The target is an HPr domain-containing protein from Oscillospiraceae, possibly a single domain of it: MRKEDIPKGIITNMIKAYIRINDLNDIKTLHEAALSCKYDLVVQSVTKILNPKSLMGIFGLGTKKTVSLVAKYDDKRDFLEKFGDLIST

The starting binder is an antibody Fv: VH: QVQLVQSGAEVKKPGASVKVSCKAFGYTFTSSSVHWVRQAPGQGLEWVGWIYPRFDVANYAQKFQGRVTMTRDTSISTAYMELSRLRSDDTAVYYCARRDARIRILDIWGQGTMVTVSS VL: DIQMTQSPSSVSASVGDRVTIACRASESVGSSVNWYQQRPGKAPQLLIYAASKLASGVPSRFSGSGSGTDFTLTINSLQPEDFATYYCQQNFTSPYTFGGGTKLEIK

Backbone model:
């Protein structure tokens, strides 16, 4: 895997990345990508832990912030393919 | 105008390699994966693999492991699929397609590149 | 890899008929199934995504249903322009496999 843009801090059996949510389109993108995953996902902000597979859950996330996305899975290729558009630069 | 434009038809002999190009227009090339799908004459669609240009990461169907390489050149917004050690059953139309990240579909397809492998 | 088994492989029907095409995944894919229409000589085009959602511009005579492993595409009141081959695809996990296709022939 070429590593220039690969998120640091990946833990064994888990993948953690920082994602940027600028607007409601990013929330929709996060939700639709999450629905296509066979693995469990959690979105963590300073004040909340949310399930991105639940639209009502992530609608409360808000916008214009950077949050953590954690996958209970170790397939980095699948994760990047699904969430790459959102990964913070 | 969002579109993908592929290189022209190729005729190859068994044992050779072919490299098909797919140039992207009208969208940010690095922000979406590009999938490759082939279709032998009279047959169904077969997923070959994808490349995600931002990360230079590719994933291939097991059938093609060891024979396919997907690359890209971000300076010209172009993806490539190279298939080596060609055999007659590799004769097919090869499509590239962009995956729309929001609804998880192959929403923009190239016109297809016919690759014919014959002796 | 998740296998997508599509049936029937072909169907011959008349204008106005109702046609149902089935697709079965070898393991659960949730609702992550797309359906494509391919006309002769053309690239495939999306009909249905997320198992049941119509793509923009797709006539309402097309519908999709299912979740888990069993999915269907239904065409109500078949029209002459529906002569094409139809493919399901799972987009739940890579490799994103297609069904074998169903060729719809108009009598």
């Amino acid at each position: 895997m070429r590593k220039e843009d690969i998120p640091k801090g990946i833990i064994t059996n888990m993948i953690k990345a920082y994602i940027r949510i600028n607007d409601l389109n990013d929330i929709k993108t996060l939700h639709e990508a999450a629905l296509s995953c066979k693995y469990d996902l959690v979105v963590q902000s300073v004040t909340k832990i949310l399930n991105p597979k639940s639209l009502m859950g992530i609608f409360g996330l808000g916008t214009k912030k950077t949050v953590s996305l954690v996958a209970k899975y170790d397939d980095k290729r699948d994760f990047l393919e699904k969430f790459g558009d959102l990964i913070s630069t | 105008q969002v579109q993908l434009v592929q290189s022209g038809a190729e005729v190859k002999k068994p044992g050779a390699s072919v490299k098909v190009s797919c140039k992207a227009f009208g969208y940010t090339f690095t922000s979406s994966s590009v999938h490759w799908v082939r279709q032998a004459p009279g047959q169904g669609l077969e997923w070959v693999g994808w490349i995600y240009p931002r990360f230079d990461v590719a994933n291939y169907a097991q059938k093609f492991q060891g024979r396919v390489t997907m690359t890209r050149d971000t300076s010209i917004s172009t993806a490539y699929m190279e298939l080596s050690r060609l055999r007659s059953d590799d004769t097919a139309v090869y499509y590239c397609a962009r995956r729309d990240a929001r609804i998880r579909i192959l929403d923009i397809w190239g016109q297809g590149t016919m690759v014919t492998v014959s002796s | 890899d998740i296998q997508m088994t599509q049936s029937p492989s072909s169907v011959s029907a008349s204008v106005g008929d109702r046609v149902t095409i089935a697709c079965r995944a070898s393991e659960s894919v949730g609702s992550s199934v797309n359906w494509y229409q391919q006309r002769p000589g053309k690239a495939p085009q999306l009909l249905i995504y997320a198992a049941s959602k119509l793509a923009s511009g797709v006539p309402s005579r097309f519908s999709g249903s299912g979740s888990g492993t069993d999915f269907t595409l239904t065409i109500n009141s078949l029209q002459p322009e529906d002569f094409a081959t139809y493919y399901c695809q799972q987009n739940f996990t890579s490799p994103y496999t297609f069904g074998g296709g169903t060729k719809l022939e108009i009598k």

Numbering runs sequentially along each chain, without an antibody scheme. Binder residues carry the prefix VH or VL, and all others are the target's. Every structure and binding outcome here is a computed prediction, and none comes from an experiment.

The site is mostly helical, taking in residues from Asp23 to Lys38 and from Arg77 to Thr89. The second stretch mixes the acids Asp78, Glu81 and Asp85 with basic Arg77 and Lys82 and hydrophobic Leu80 and Ile87. In the starting model, CDR-H2 lies along this stretch, CDR-H3 reaches its backbone, and CDR-L3 meets Glu81 and Ser36.

## Mutant 1: VH 99 and 104

Serine in place of VH Arg99, together with tyrosine in place of VH Arg104, is predicted to be strongly deleterious. In the starting design these CDR-H3 arginines hydrogen-bond to the backbone of Glu81 and Lys82, respectively. The mutant cannot be placed reliably on the target, so there are no new contacts to read. Removing two long, positive hydrogen-bond donors beside an acidic helix is a plausible cause, though their shares cannot be separated here. The starting design remains the current lead.

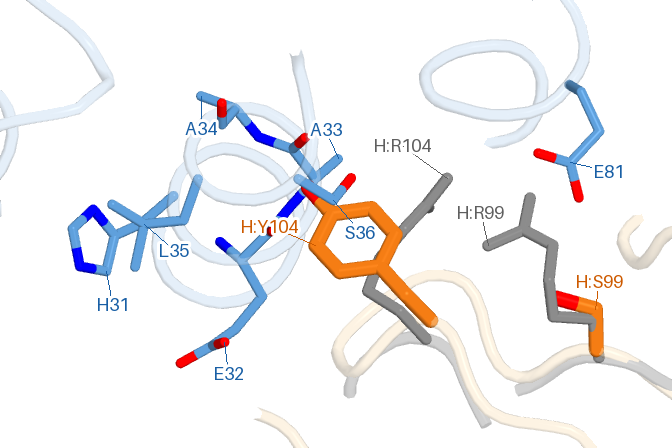
Serine in place of VH Arg99 and tyrosine in place of VH Arg104, laid onto the earlier pose, with old side chains gray, new ones orange, and target His31 through Ser36 and Glu81 blue. These views use one predicted model apiece and draw its polar contacts as dashes; a bond that most other predictions lack is treated as absent in the text.

## Mutant 2: VL 93

With arginine in place of VL Thr93, the Fv is predicted to bind about as well as before. The threonine, in CDR-L3, only grazes Lys82, while the arginine brings its positive charge near that of Lys38. Elsewhere, VH Ala101 settles against Asp85. Any repulsion seems mild or offset, and the change is not kept.

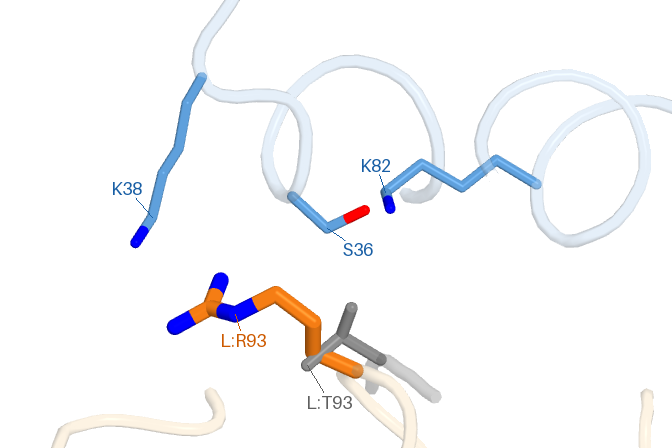
Arginine in place of VL Thr93 near Ser36, Lys38 and Lys82, with the old binder laid onto the new pose.

## Mutant 3: VH 59

Lysine in place of VH Asn59 is predicted to be beneficial. The asparagine, in CDR-H2, rests against Arg77. Lysine preserves that packing and adds salt bridges to Asp78 and Glu81, and VH Ala101 also comes to lie on Asp85. The gain probably reflects a side chain long enough to pass the arginine and deliver a positive charge to the acids. This mutant becomes the current lead.

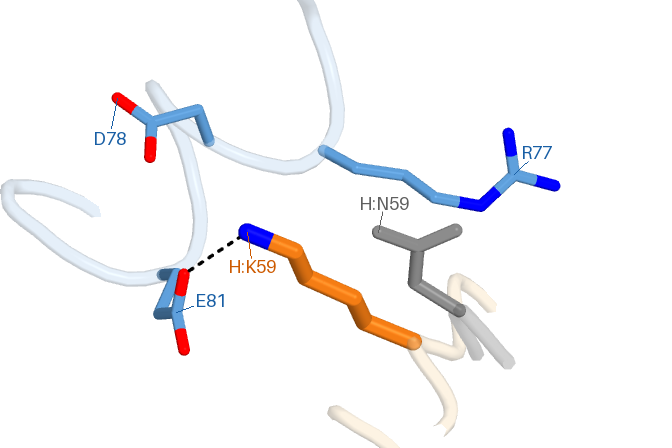
Lysine in place of VH Asn59, with Arg77, Asp78 and Glu81.

## Mutant 4: VL 94

The mutant with lysine in place of VL Ser94 is predicted to bind far worse than the current lead. The serine hydroxyl hydrogen-bonds to Glu81, whereas the lysine mutant yields no trustworthy model of the complex. Although the charge is complementary, Glu81 is already surrounded by binder side chains, including VH Lys59, and there may be no room for another long cation. Serine stays.

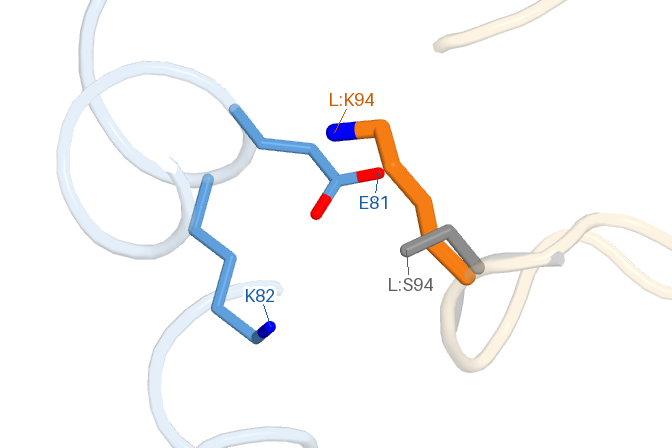
Lysine in place of VL Ser94, laid onto the earlier pose beside Glu81 and Lys82.

## Mutant 5: VL 92

Threonine in place of VL Phe92 is predicted to be neutral. The phenyl ring lies against Leu35 and Ser36, and the smaller threonine merely brushes Ser36. The salt bridge from VH Lys59 to Asp78 also disappears. Neither the ring's packing nor that particular bridge appears essential, and the current lead is unchanged.

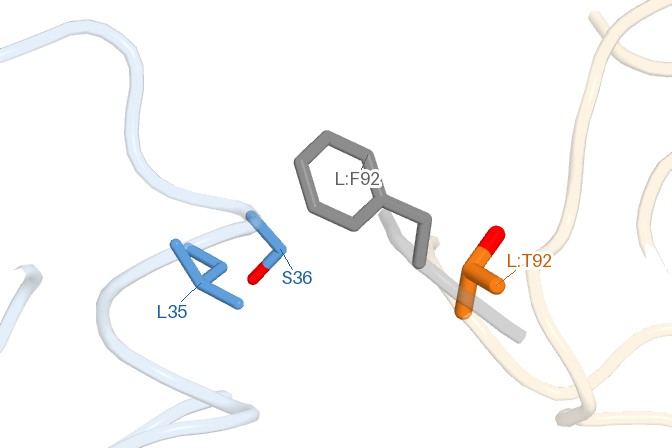
Threonine in place of VL Phe92, next to Leu35 and Ser36.

## Mutant 6: VH 101

Putting aspartate in place of VH Ala101 is predicted to be highly deleterious. The alanine methyl, in CDR-H3, sits against Asp85. The mutant's position on the target is too uncertain to interpret, but in the earlier geometry two carboxylates would face each other, which makes repulsion the likely explanation. The change is dropped.

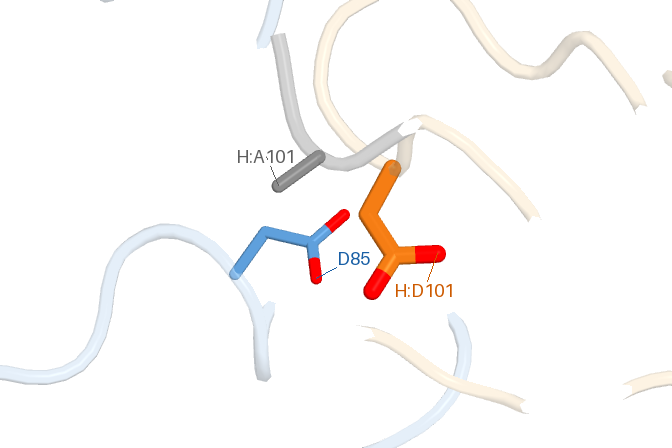
Aspartate in place of VH Ala101, laid onto the earlier pose beside Asp85.

## Mutant 7: VL 96

With tryptophan in place of VL Tyr96, predicted binding is essentially unchanged. The tyrosine both hydrogen-bonds to Glu81 and packs against it. The bulkier indole makes only glancing contact there, and VH Val57 comes away from Arg77. The contacts do not explain why these losses cost so little. The current lead keeps its tyrosine.

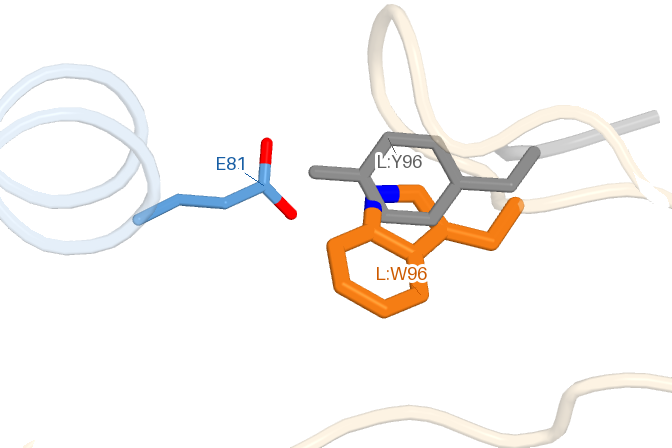
Tryptophan in place of VL Tyr96, with Glu81.

## Mutant 8: VH 99

Serine in place of VH Arg99, now on its own, gives a mutant that is predicted to bind worse. In the current lead the arginine only skims Glu81 and Asp85, and serine makes no consistent contact at all. VH Arg102 also loses its salt bridge to Asp23. A positive charge near these acids may help even without close contact, or the arginine may support the shape of CDR-H3. Arginine is retained, and the heavier penalty in mutant 1 suggests that the change at VH 104 adds harm of its own, although the backgrounds differ.

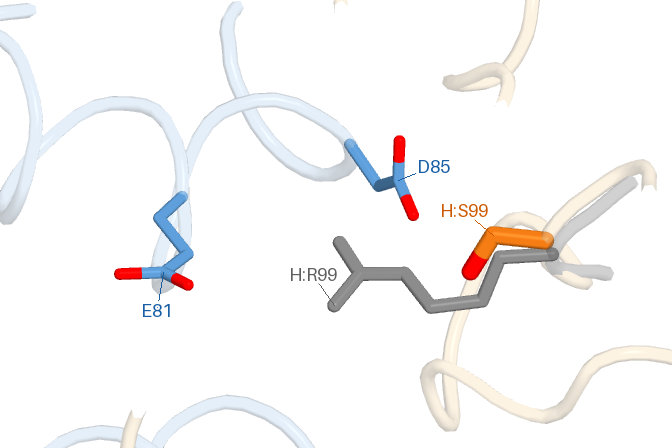
Serine in place of VH Arg99, with Glu81 and Asp85.

## Mutant 9: VH 50

Tyrosine in place of VH Trp50 is predicted to be severely deleterious. This CDR-H2 tryptophan lies against Glu81 and donates a hydrogen bond to it. Tyrosine keeps the packing but loses the bond, and new hydrogen bonds from VL Thr93 to Lys82 and from the VL Ser94 backbone to Glu81 do not compensate. The breadth of the indole and the placement of its NH probably matter more than aromatic character alone. Tryptophan stays.

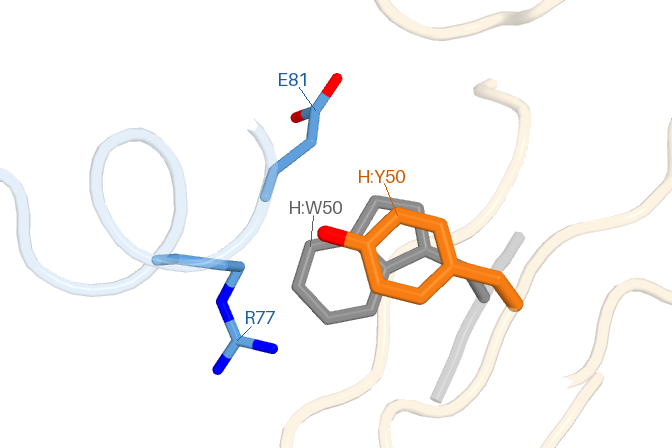
Tyrosine in place of VH Trp50, beside Arg77 and Glu81.

## Mutant 10: VH 50 and 99

With histidine in place of VH Trp50 and asparagine in place of VH Arg99, the Fv is predicted to bind far worse. The tryptophan's hydrogen bond and packing at Glu81, and the arginine's light contact with Glu81 and Asp85, give way to a complex with no dependable arrangement. Both replacements can donate hydrogen bonds, but they are smaller and may lack the reach. Each position has already been sensitive alone, so either could contribute, and neither change is kept.

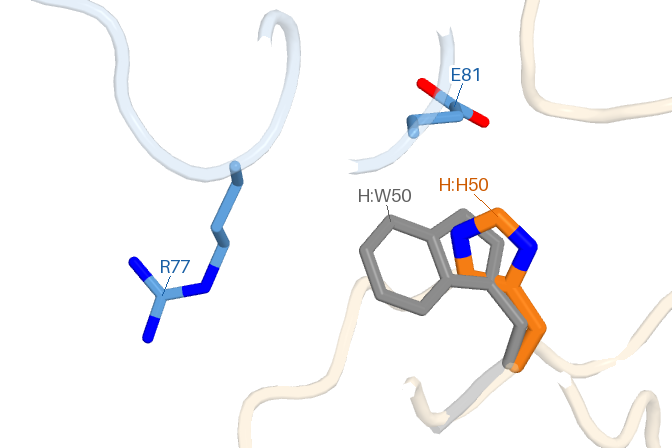
Histidine in place of VH Trp50, laid onto the earlier pose with Arg77 and Glu81.

## Mutant 11: VH 33 and 101

With glutamine in place of VH Ser33 and serine in place of VH Ala101, the Fv is predicted to bind better. VH Ser33, in CDR-H1, has no lasting contact with the target, while the longer glutamine hydrogen-bonds to the Glu81 backbone. VH Ser101 rests on Asp85 as alanine does, remaining small and uncharged. The new bond is an attractive explanation, but neither change is tested alone. Both pass into the current lead.

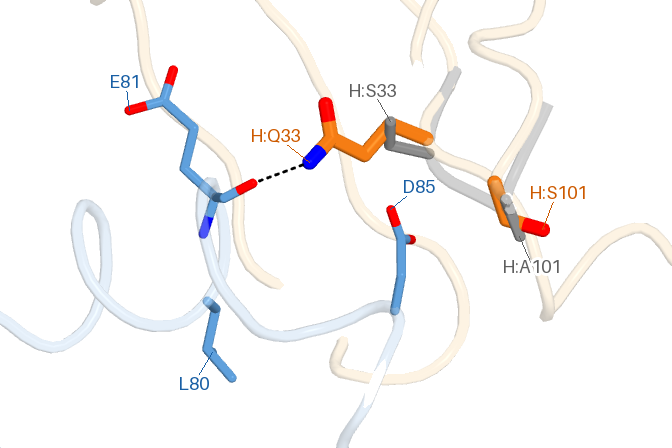
Glutamine in place of VH Ser33 and serine in place of VH Ala101, with Leu80, Glu81 and Asp85.

## Mutant 12: VL 93

On this newer background, arginine in place of VL Thr93 is again predicted to be neutral. Threonine's faint contact with Lys82 is exchanged for packing against Lys38, with the two positive charges close together. Packing and repulsion may roughly cancel, and threonine remains.

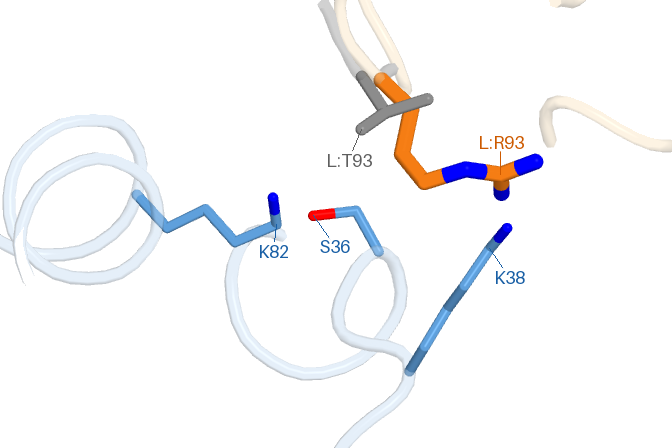
Arginine in place of VL Thr93, with Ser36, Lys38 and Lys82.

## Mutant 13: VH 102

Lysine in place of VH Arg102 makes little difference to predicted binding. The arginine, in CDR-H3, forms salt bridges with Asp23 and Asp26 and leans on Asn25, whereas lysine just grazes Asn25 and Thr29. Those specific bridges therefore look dispensable. The retained charge may be enough, though no uncharged residue is tried here. The current lead keeps arginine.

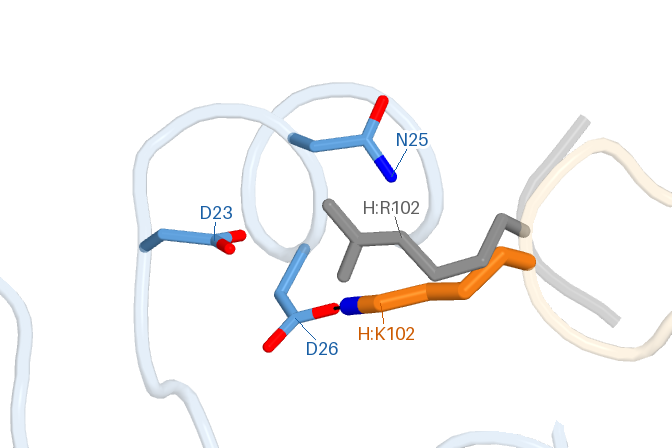
Lysine in place of VH Arg102, near Asp23, Asn25 and Asp26.

## Mutant 14: VL 96

A mutant carrying lysine in place of VL Tyr96 is predicted to bind much like the current lead. The tyrosine's hydrogen bond and packing at Glu81 dwindle to a slight touch, with no salt bridge despite the opposite charges. Taken with the tryptophan mutant, this suggests a tolerant position whose bond to Glu81 adds little. The change is not carried forward.

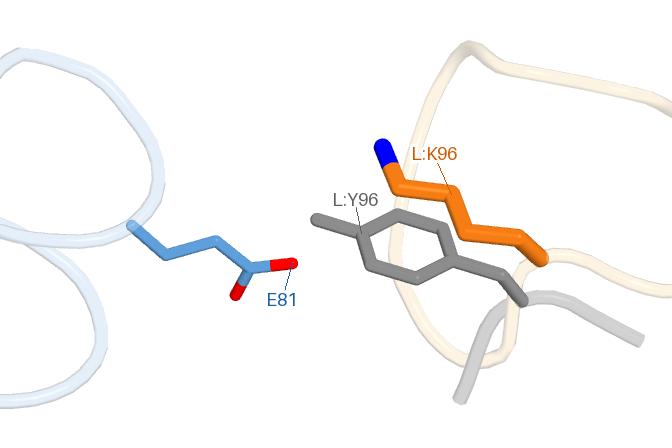
Lysine in place of VL Tyr96, beside Glu81.

## Mutant 15: VH 59 and 101

Asparagine in place of VH Lys59, combined with glycine in place of VH Ser101, is predicted to be deleterious. Asparagine still lies against Arg77 but cannot form the salt bridges to Asp78 and Glu81. Glycine trades serine's packing against Asp85 for marginal contact with it and Thr29, and VH Arg104 loses its Thr29 packing and Asp85 salt bridge.

Gains elsewhere do not make up the difference: VH Trp50 meets Arg77, and the backbones of VH Arg102 and VL Phe92 hydrogen-bond to Thr29 and Ser36, respectively. Mutant 3 implicates the loss of lysine, but glycine may also loosen CDR-H3. The current lead stands.

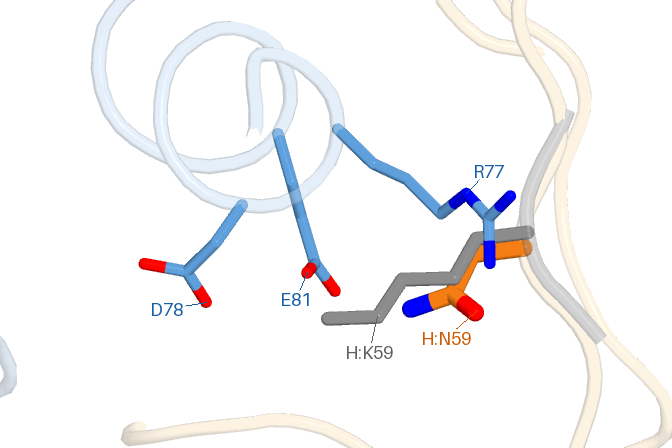
Asparagine in place of VH Lys59, with Arg77, Asp78 and Glu81.

## Mutant 16: VH 57

Alanine in place of VH Val57 is predicted to be beneficial. The valine, in CDR-H2, presses against Arg77 and Leu80, while alanine scarcely reaches Leu80. The new contacts are all hydrogen bonds from CDR-L3: the VL Phe92 backbone to Ser36, VL Thr93 to Lys82, and the VL Ser94 backbone to Glu81. Trimming the branched side chain may let the Fv seat more closely on its VL side. These bonds also appear in mutant 9 or 15, so they may help only while the main VH contacts survive. This mutant becomes the current lead.

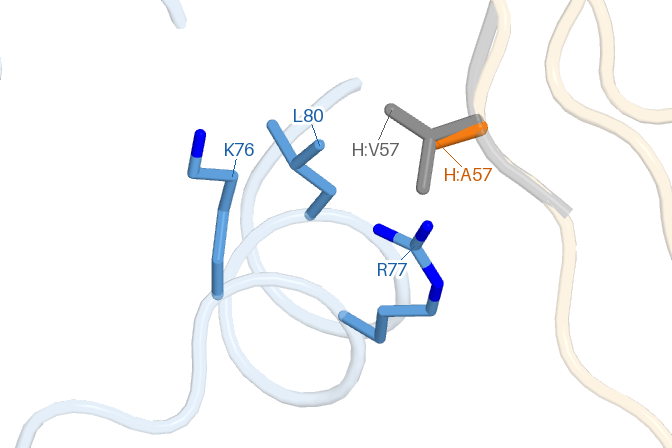
Alanine in place of VH Val57, with Lys76, Arg77 and Leu80.

## Mutant 17: VH 55

Tyrosine in place of VH Phe55 is predicted to be neutral. The phenylalanine, in CDR-H2, covers Leu80, Gly84 and Ile87. Tyrosine keeps the first two and hydrogen-bonds to the Gly84 backbone, but VH Tyr52 leaves Leu80 and VH Arg54 loses its bond to the Ser88 backbone. The exchange looks roughly even, and phenylalanine stays.

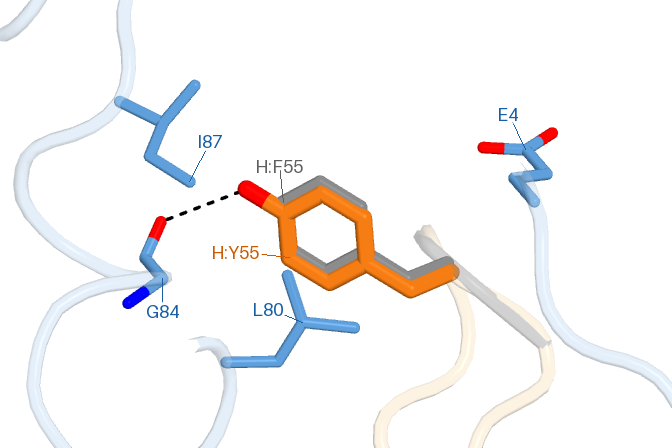
Tyrosine in place of VH Phe55, with Glu4, Leu80, Gly84 and Ile87.

## The final design

The best design overall is mutant 16: VH: QVQLVQSGAEVKKPGASVKVSCKAFGYTFTSSQVHWVRQAPGQGLEWVGWIYPRFDAAKYAQKFQGRVTMTRDTSISTAYMELSRLRSDDTAVYYCARRDSRIRILDIWGQGTMVTVSS VL: DIQMTQSPSSVSASVGDRVTIACRASESVGSSVNWYQQRPGKAPQLLIYAASKLASGVPSRFSGSGSGTDFTLTINSLQPEDFATYYCQQNFTSPYTFGGGTKLEIK

It carries glutamine in place of VH Ser33, alanine in place of VH Val57, lysine in place of VH Asn59 and serine in place of VH Ala101. It is predicted to bind far better than the starting Fv, with a confidently modelled interface.

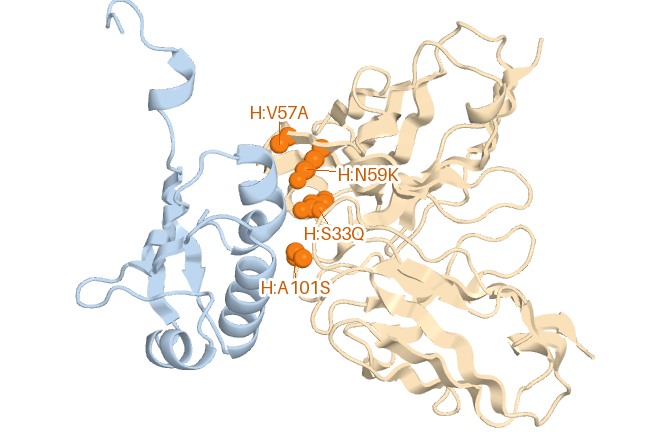
The final complex, with the target pale blue, the binder pale orange and side chains that differ from the start as orange spheres.

## What the target wants

The predictions favor a binder that surrounds Glu81 and Asp85 with well-placed hydrogen-bond donors and positive charge. At Glu81, that means tryptophan at VH 50, lysine at VH 59 and a small serine at VL 94. Arginines at VH 99 and 104 bond to the target backbone and pair with Asp85 in the final model. Glutamine at VH 33 and serine at VH 101 are favored as a pair, and alanine is preferred to valine at VH 57. Aromatic rings at VH 52 and 55 cover Leu80 and Gly84, with phenylalanine or tyrosine acceptable at VH 55.

VL 92, 93 and 96 and VH 102 tolerate the replacements tried, without predicted gain. The predictions disfavor an acid at VH 101 facing Asp85, a smaller ring at VH 50, short neutral residues at VH 59 or 99, and lysine at VL 94. Positive charge appears to help only where the side chain has both the room and the reach to approach the target's acids.